Researcher: How does an antibody grip a surface where greasy side chains lie among acidic and basic ones? Covering the former can strip water from the latter, leaving charges in need of partners. That is the problem at this site on the thiamine biosynthesis protein ThiS, from a Gammaproteobacteria bacterium.

The target sequence is: MLLKVNGDSVEIDDGSNIDELLDMLEIPKTKVAVELNGVVIPNSELLGKALKDQDILEIVRAIGGG

The starting antibody Fv is: VH: EVQLQQSGAELVRPGALVKLSCKASGFTSTLYPLHWVKQRPEQGLELIGWIVTWLGLEIYDPKFQDKASITADTSSNTAYLQLSSLTSEDTAVYYCARSEYGTMRYWGQGTTLTVSS VL: DIKMTQSPSSMSASLGESVTITCKASRDIKNYLSWYQQKPWKSPKTLIYYANRLMDGVPSRFSGSGSGQDYSLTISSLESDDTATYYCLQSSSYTRTFGSGTKLELK

The two are predicted to dock like this:
């Protein structure tokens, strides 16, 4: 499936979740905040949050995160 | 096409500071991180660290946390490795590599650093 | 911190033979392992990613296998061009760890 991440196209295996996307992009989960289609996804929900073709993600640094 | 072009060889004195560069061109995406890898003469590969350039997030191997500083200039698609307090142990070839899926897919040509007293 | 144990450190083999190089991780790395070939004075070249997936343009006589903590690179039907040093890399942790390398020479 094809996603848009901070405006760039990213291809990932069908059935992937946000946690797997962050692993693929090599982004430490504890250092970022993730928005999926305009909705902020808490870090505790990343593994269970499935992605769909054409999903739009915005990933930003988390300040003071651990 | 797709290319990582590294800066030229450096000959420096102990205690000095050096800044190496790695310029990316031909890539369609800037989302994938860039790594710096050290190889001492006739030795294996060591990861220094890596940067998620578009987020400015830096990860260092603990052995290099007080030695190395990794930065990036997204406007020029260039990453930098700064090495401080140089000693003979820093004499090495330094590679940049862009990863995809945790794999170093594209490699620069390497920069030779010689620290000579 | 994940320790990678690569073996052997060096080996000799004849043209046409098959050789296997191994990497053992100190814990489960979930197939986040890649293999690299490096010739003298050259940058490394990527052979295998995700334990067993062949990079585009790499000959099919190279293959990767393993899971969990134990991984192998097999080179079948050795050619003279295969004289090189081979490295594994684990990318399961944020600190990535190369194996120490295996120098392959032809007899």
């Amino acid at each position: 499936m094809l996603l848009k991440v901070n405006g760039d196209s990213v291809e990932i295996d069908d059935g992937s979740n946000i946690d797997e996307l962050l692993d693929m992009l090599e982004i430490p989960k504890t250092k970022v905040a993730v928005e999926l289609n305009g909705v902020v996804i808490p870090n505790s929900e990343l593994l269970g949050k499935a992605l769909k073709d054409q999903d739009i993600l915005e990933i930003v640094r988390a300040i003071g995160g651990g | 096409e797709v290319q990582l072009q590294q800066s030229g060889a450096e000959l420096v004195r102990p205690g000095a500071l050096v800044k190496l560069s790695c310029k990316a061109s031909g890539f369609t995406s800037t989302l994938y991180p860039l790594h710096w890898v050290k190889q001492r003469p006739e030795q294996g590969l060591e990861l220094i660290g890596w940067i998620v350039t578009w987020l400015g997030l830096e990860i260092y191997d603990p052995k290099f946390q007080d030695k190395a500083s990794i930065t990036a200039d997204t406007s020029s698609n260039t990453a930098y490795l700064q090495l401080s307090s140089l000693t003979s142990e820093d004499t090495a070839v330094y590679y940049c590599a862009r990863s995809e899926y945790g794999t170093m897919r594209y490699w620069g040509q390497g920069t030779t650093l010689t620290v000579s007293s | 911190d994940i320790k990678m144990t690569q073996s052997p450190s060096s080996m000799s083999a004849s043209l046409g033979e098959s050789v296997t190089i191994t990497c053992k991780a100190s814990r489960d790395i979930k197939n986040y392992l890649s293999w690299y070939q490096q010739k003298p004075w050259k940058s490394p070249k990527t052979l295998i990613y995700y334990a067993n997936r062949l990079m585009d343009g790499v000959p099919s006589r190279f293959s990767g296998s393993g899971s969990g903590q134990d991984y192998s690179l097999t080179i079948s039907s050795l050619e003279s061009d295969d004289t090189a040093t081979y490295y594994c890399l684990q990318s399961s942790s944020y600190t990535r760890t190369f194996g120490s390398g295996t120098k392959l020479e032809l007899k």

Modeller: The structures and binding effects here are all computed predictions, not laboratory measurements. Numbering is sequential along each chain, with no antibody scheme. Each trial mutates the best design so far, called the baseline, and is compared with it.

Researcher: What do heavy-chain V52A and W54F do together in CDR-H2?

Modeller: The design is about as likely to bind, by the model, so the baseline stays. Ala52 loses valine's glancing contact with target Glu26 and Ile27. Trp54 lies against target Asn6, Ile27 and Ile59, whereas the smaller Phe54 reaches only Ile27. Gains elsewhere, including a hydrogen bond from the heavy-chain Thr30 backbone to target Asp8, may compensate.

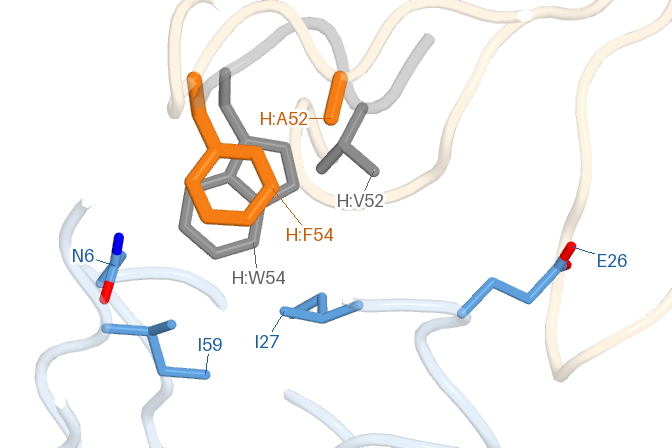
Heavy-chain V52A and W54F, with old side chains gray, new ones orange, and target Asn6, Glu26, Ile27 and Ile59 blue. In every panel, a dashed line is a polar contact in that particular model; a bond that most other predictions lack is treated as absent in the text.

Researcher: And heavy-chain Y101F, in CDR-H3?

Modeller: Predicted binding is essentially unchanged, and tyrosine stays. Both rings rest on target Met24, and Phe101 adds a backbone hydrogen bond to target Glu26. The hydroxyl seems dispensable.

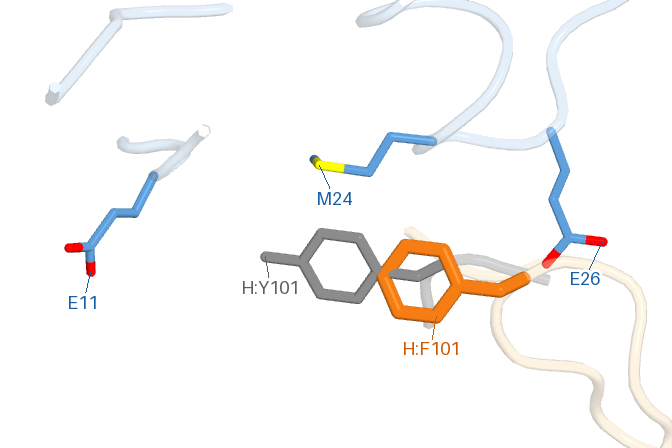
Heavy-chain Y101F beside target Glu11, Met24 and Glu26.

Researcher: What about heavy-chain L57R, in CDR-H2?

Modeller: By the model, it is far less likely to bind and is dropped. Leu57 touches target Lys31 and Arg61, while the mutant cannot be placed reliably. Repulsion from those two positive charges is a plausible cause.

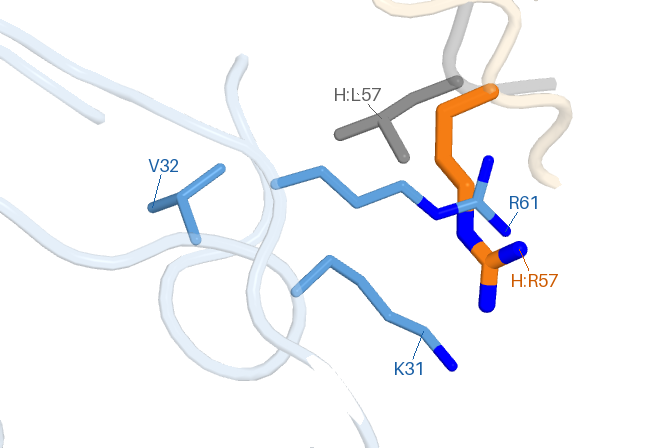
Heavy-chain L57R with target Lys31, Val32 and Arg61.

Researcher: And heavy-chain L57F at that position?

Modeller: The model finds binding about equally likely, so leucine remains. Phe57 keeps target Lys31 and trades Arg61 for Pro28, while heavy-chain Leu55 shifts from target Ile27 and Ile59 to Val32. A larger neutral side chain apparently fits without adding much.

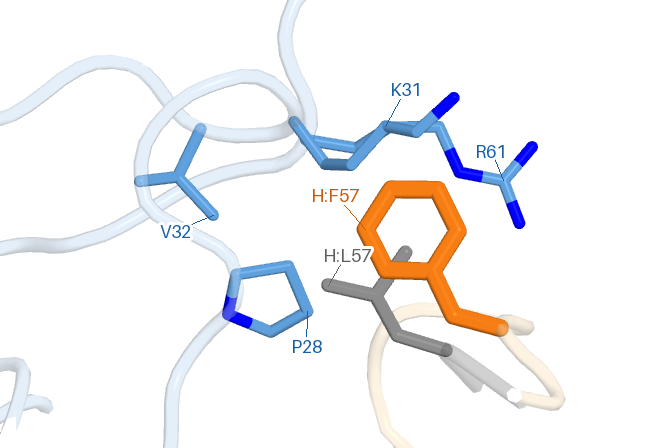
Heavy-chain L57F with target Pro28, Lys31, Val32 and Arg61.

Researcher: What happens with heavy-chain L31G in CDR-H1 plus L55R in CDR-H2?

Modeller: This pair is far less likely to bind, by the model, and is discarded. In the baseline, Leu31 covers target Asp8 and Leu25, and Leu55 covers target Ile27, Ile59 and Val60. No dependable mutant structure emerges. Removing one nonpolar side chain and charging another could each hurt, but this trial cannot separate them.

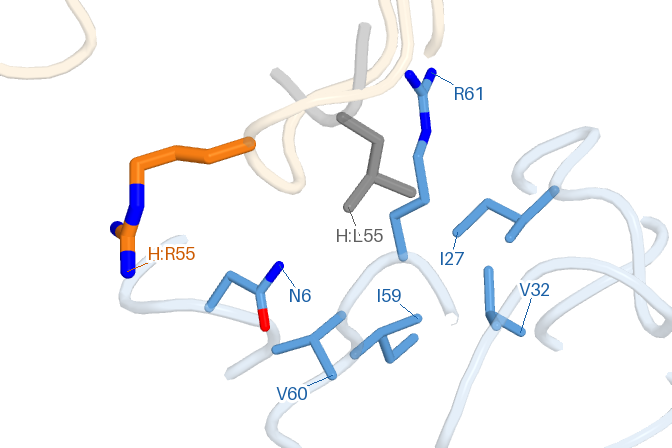
Heavy-chain L55R with target Ile27, Ile59, Val60 and their neighbours.

Researcher: How does light-chain Y94N, in CDR-L3, fare?

Modeller: It is more likely to bind, by the model, and becomes the baseline. Asn94 still touches target Pro28 but loses tyrosine's hydrogen bond to the target Lys29 backbone. Meanwhile, heavy-chain Trp50 switches from packing against target Glu26 to hydrogen bonding with its backbone, and heavy-chain Val52 settles onto target Ile27. The small polar residue may let neighbouring loops seat better.

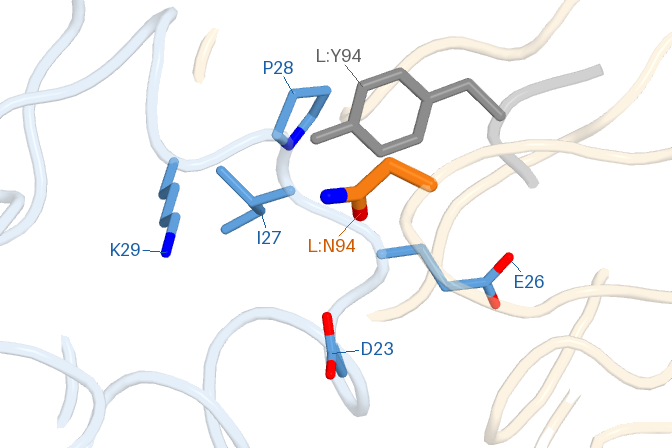
Light-chain Y94N near target Glu26, Pro28 and Lys29.

Researcher: What of heavy-chain V52S in CDR-H2 with S99I in CDR-H3?

Modeller: Binding becomes far less likely in the model, so neither is kept. Val52 contacts target Ile27 and Ser99 hydrogen bonds to target Glu26, but the mutant has no trustworthy placement. The mutations put a polar group by a greasy partner and a greasy group by a charge, and either mismatch might be responsible.

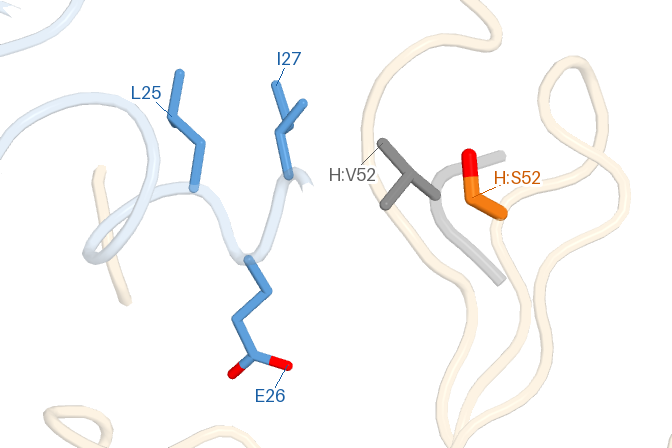
Heavy-chain V52S with target Leu25, Glu26 and Ile27.

Researcher: And heavy-chain Y32R with P33L, both in CDR-H1?

Modeller: That design is also far less likely to bind, by the model, and is set aside. Tyr32 lies on target Leu25 and Pro33 on target Glu26. The new arrangement is too uncertain to read, so charge beside a leucine, crowding and altered loop shape remain guesses.

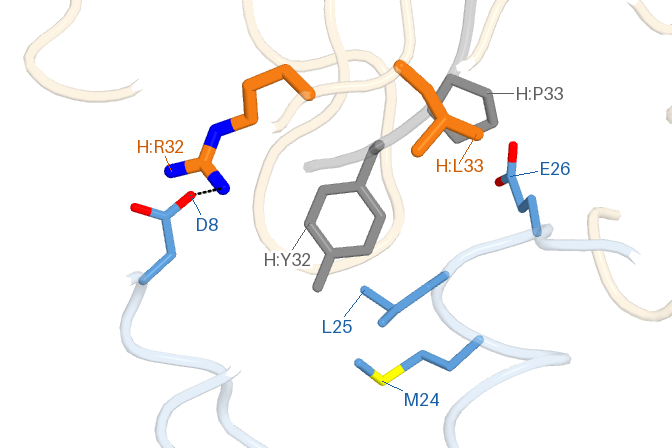
Heavy-chain Y32R and P33L with target Asp8, Met24, Leu25 and Glu26.

Researcher: What does light-chain N94V do in CDR-L3?

Modeller: The model makes it less likely to bind, and Asn94 stays. Valine also touches target Pro28, but heavy-chain Trp50 loses its hydrogen bond to the target Glu26 backbone, and heavy-chain Val52 leaves target Ile27. Being smaller than tyrosine seems insufficient, so asparagine's polarity or shape may matter.

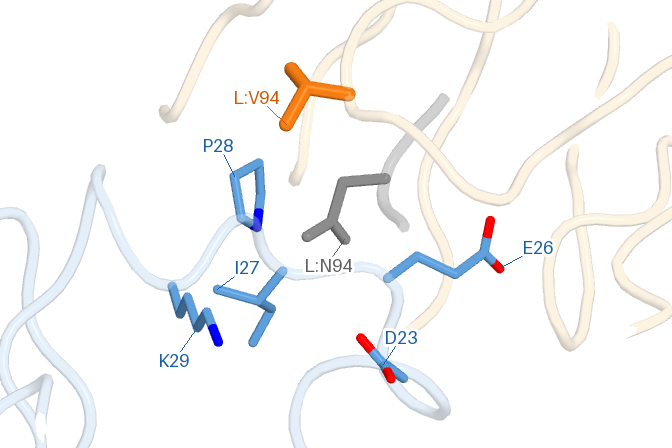
Light-chain N94V near target Glu26, Ile27 and Pro28.

Researcher: How about heavy-chain S99R, in CDR-H3?

Modeller: It is far less likely to bind, by the model, so serine is retained. Arg99 replaces serine's hydrogen bond to target Glu26 with packing and a salt bridge, but heavy-chain Tyr101 comes off target Met24. Light-chain Arg96 already pairs with that glutamate, so a second bulky cation may mostly crowd the site.

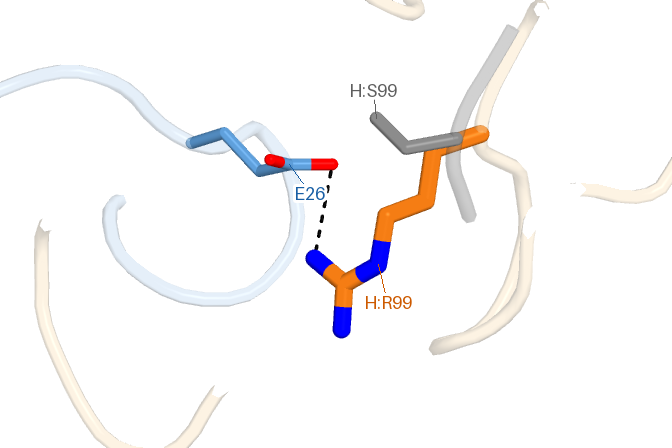
Heavy-chain S99R beside target Glu26.

Researcher: And heavy-chain L55S, in CDR-H2?

Modeller: Binding is predicted to be less likely, and the baseline holds. Ser55 makes a backbone hydrogen bond to target Arg61 but gives up leucine's contacts with target Ile27, Ile59 and Val60. Serine is probably too short and polar to cover that hydrophobic patch.

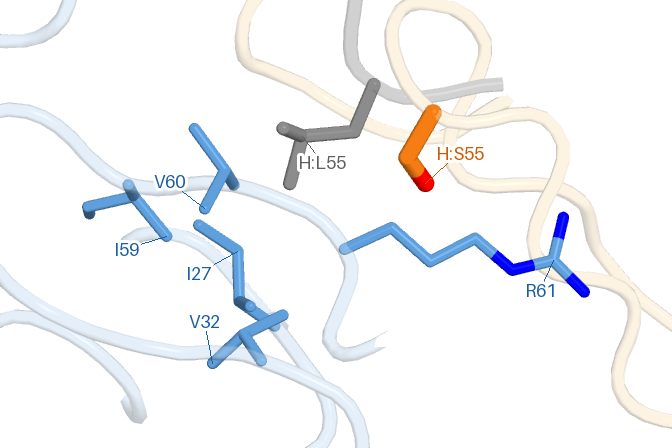
Heavy-chain L55S with target Ile27, Ile59, Val60 and Arg61.

Researcher: What follows from heavy-chain P33H, in CDR-H1?

Modeller: By the model, the mutant is far less likely to bind and is not kept. His33 touches target Glu26, as proline does, and adds hydrogen bonds to the backbone of target Leu25 and Glu26. However, heavy-chain Tyr32, Trp50 and Val52 lose contacts along that same stretch. The larger ring may make its bonds at its neighbours' expense.

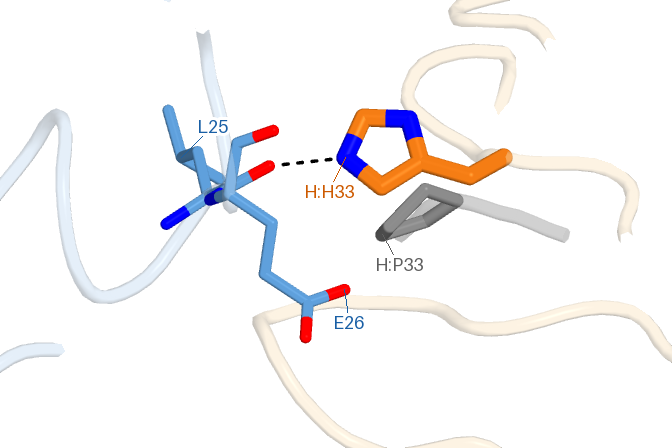
Heavy-chain P33H beside target Leu25 and Glu26.

Researcher: What about heavy-chain L57E, in CDR-H2?

Modeller: The modelled chance of binding hardly moves, so Leu57 stays. Glu57 keeps the contact with target Lys31 and adds a salt bridge to target Arg61. The cost of dehydrating those charges, or contacts lost by heavy-chain Trp50, Val52 and Trp54, may cancel the benefit.

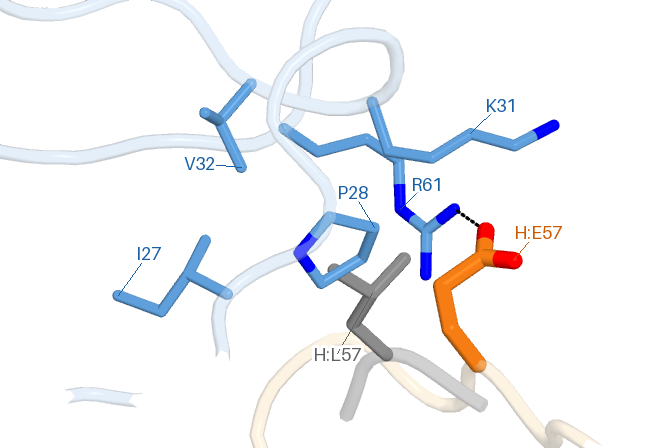
Heavy-chain L57E with target Pro28, Lys31 and Arg61.

Researcher: And heavy-chain Y101W, in CDR-H3?

Modeller: This design is more likely to bind, by the model, and the mutation joins light-chain Y94N in the baseline. Trp101 keeps target Met24 and also reaches Glu11. Heavy-chain Gly102 gains a backbone-to-backbone hydrogen bond with target Met24, and light-chain Tyr32 touches and hydrogen bonds to target Asp23. The broader ring plausibly covers more surface and helps position the loop.

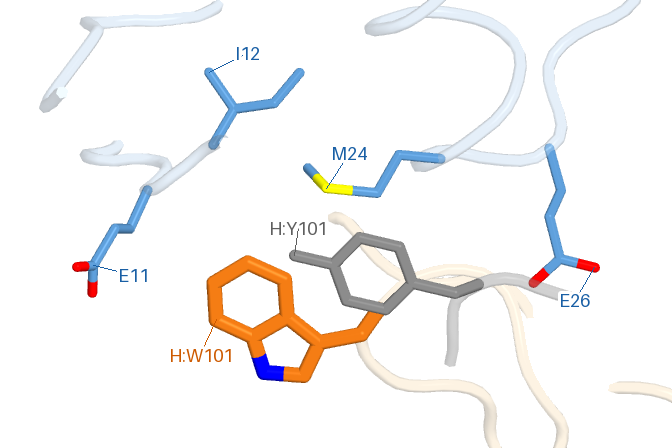
Heavy-chain Y101W with target Glu11, Ile12, Met24 and Glu26.

Researcher: How do heavy-chain Y32N in CDR-H1 and G102R in CDR-H3 fare?

Modeller: Together they make binding less likely in the model, and both are dropped. Asn32 only grazes target Glu26, where tyrosine covers Met24 and Leu25. Arg102 loses glycine's backbone bond to target Met24, though it forms a salt bridge with target Asp23 and meets Glu26 through packing and a backbone hydrogen bond. Heavy-chain His35 and Trp50 lose their hydrogen bonds to that glutamate. The losses seem to dominate, but neither mutation can be singled out.

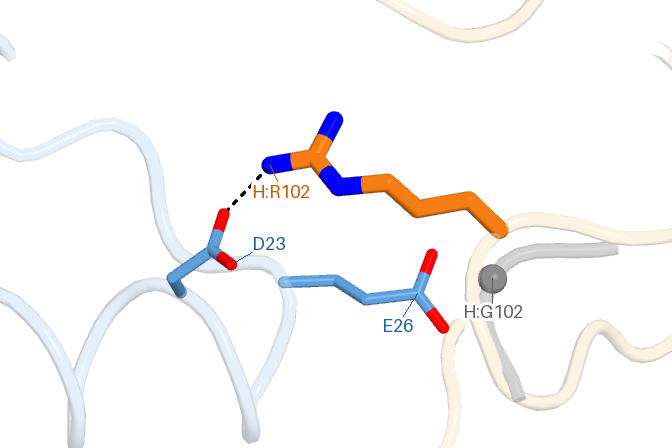
Heavy-chain G102R near target Asp23 and Glu26, with the old binder laid onto the new pose.

Researcher: What about heavy-chain P33S in CDR-H1 with G56E in CDR-H2?

Modeller: The pair is more likely to bind, by the model, and both enter the baseline. Ser33 turns proline's packing against target Glu26 into a hydrogen bond, while Glu56 keeps glycine's backbone hydrogen bond to target Arg61. Heavy-chain Thr30, Trp54 and Trp101 gain contacts with target Asp8, Leu25 and Val10, respectively. Losses include Trp101's contact with target Glu11 and a salt bridge from light-chain Arg53 to target Asp13. A compact hydroxyl should suit a carboxylate, but either mutation could supply the gain.

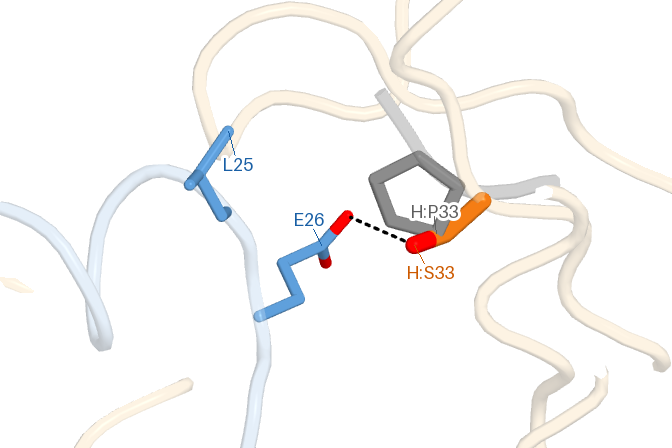
Heavy-chain P33S beside target Leu25 and Glu26.

Researcher: And heavy-chain L31V, in CDR-H1?

Modeller: The model rates it less likely to bind, so leucine stays. Leu31 spans target Val5, Asp8 and Leu25, whereas Val31 touches only Asp8. Heavy-chain Trp54 also loses target Leu25. Valine seems too short to reach the nonpolar partners.

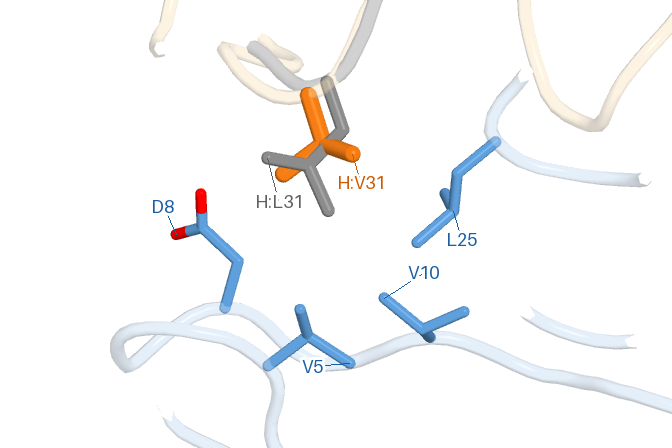
Heavy-chain L31V with target Val5, Asp8, Val10 and Leu25.

Researcher: What does light-chain R96K do in CDR-L3?

Modeller: It is about as likely to bind, by the model, and arginine remains. Both residues form a salt bridge with target Glu26, suggesting that either positive group serves.

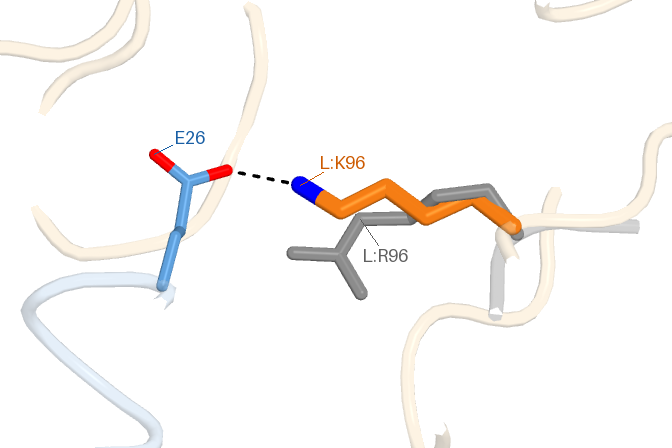
Light-chain R96K beside target Glu26.

Researcher: Which design comes out best overall?

Modeller: The one carrying light-chain Y94N and heavy-chain P33S, G56E and Y101W. By the model, it is far more likely to bind than the starting design, and its interface is predicted with confidence.

Its sequence is: VH: EVQLQQSGAELVRPGALVKLSCKASGFTSTLYSLHWVKQRPEQGLELIGWIVTWLELEIYDPKFQDKASITADTSSNTAYLQLSSLTSEDTAVYYCARSEWGTMRYWGQGTTLTVSS VL: DIKMTQSPSSMSASLGESVTITCKASRDIKNYLSWYQQKPWKSPKTLIYYANRLMDGVPSRFSGSGSGQDYSLTISSLESDDTATYYCLQSSSNTRTFGSGTKLELK

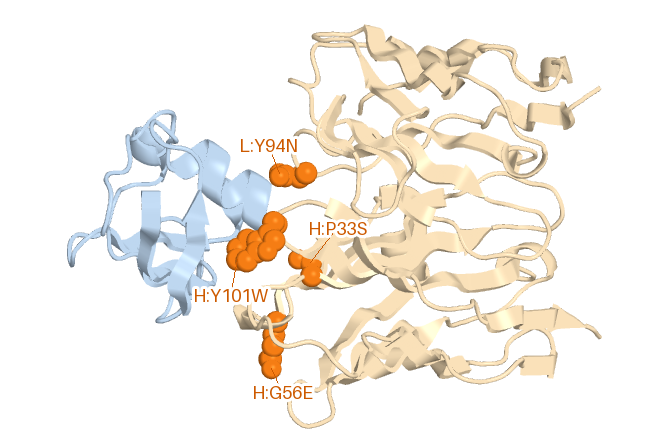
The final complex, with the target pale blue, the binder pale orange and side chains that differ from the start as orange spheres.

Researcher: So what does this target want from a binder?

Modeller: The predictions favor a snug polar surround for target Glu26, with hydrogen bonds from heavy-chain Ser33, His35 and Ser99, and arginine or lysine at light-chain position 96. Heavy-chain Trp50 bonds to that glutamate's backbone.

Around it, they favor nonpolar side chains with enough reach. Heavy-chain Leu31, Val52, Trp54 and Leu55 together cover target Val5, Leu25, Ile27 and Ile59, and heavy-chain Trp101 covers target Val10 and Met24. Beside target Pro28, light-chain Asn94 is preferred to tyrosine or valine.

They argue against shortening heavy-chain Leu31 or Leu55, putting arginine at heavy-chain position 57 near the target's positive charges, or adding bulk at heavy-chain positions 33 and 99. A new salt bridge or hydrogen bond need not improve predicted binding when neighbouring contacts are lost along the way.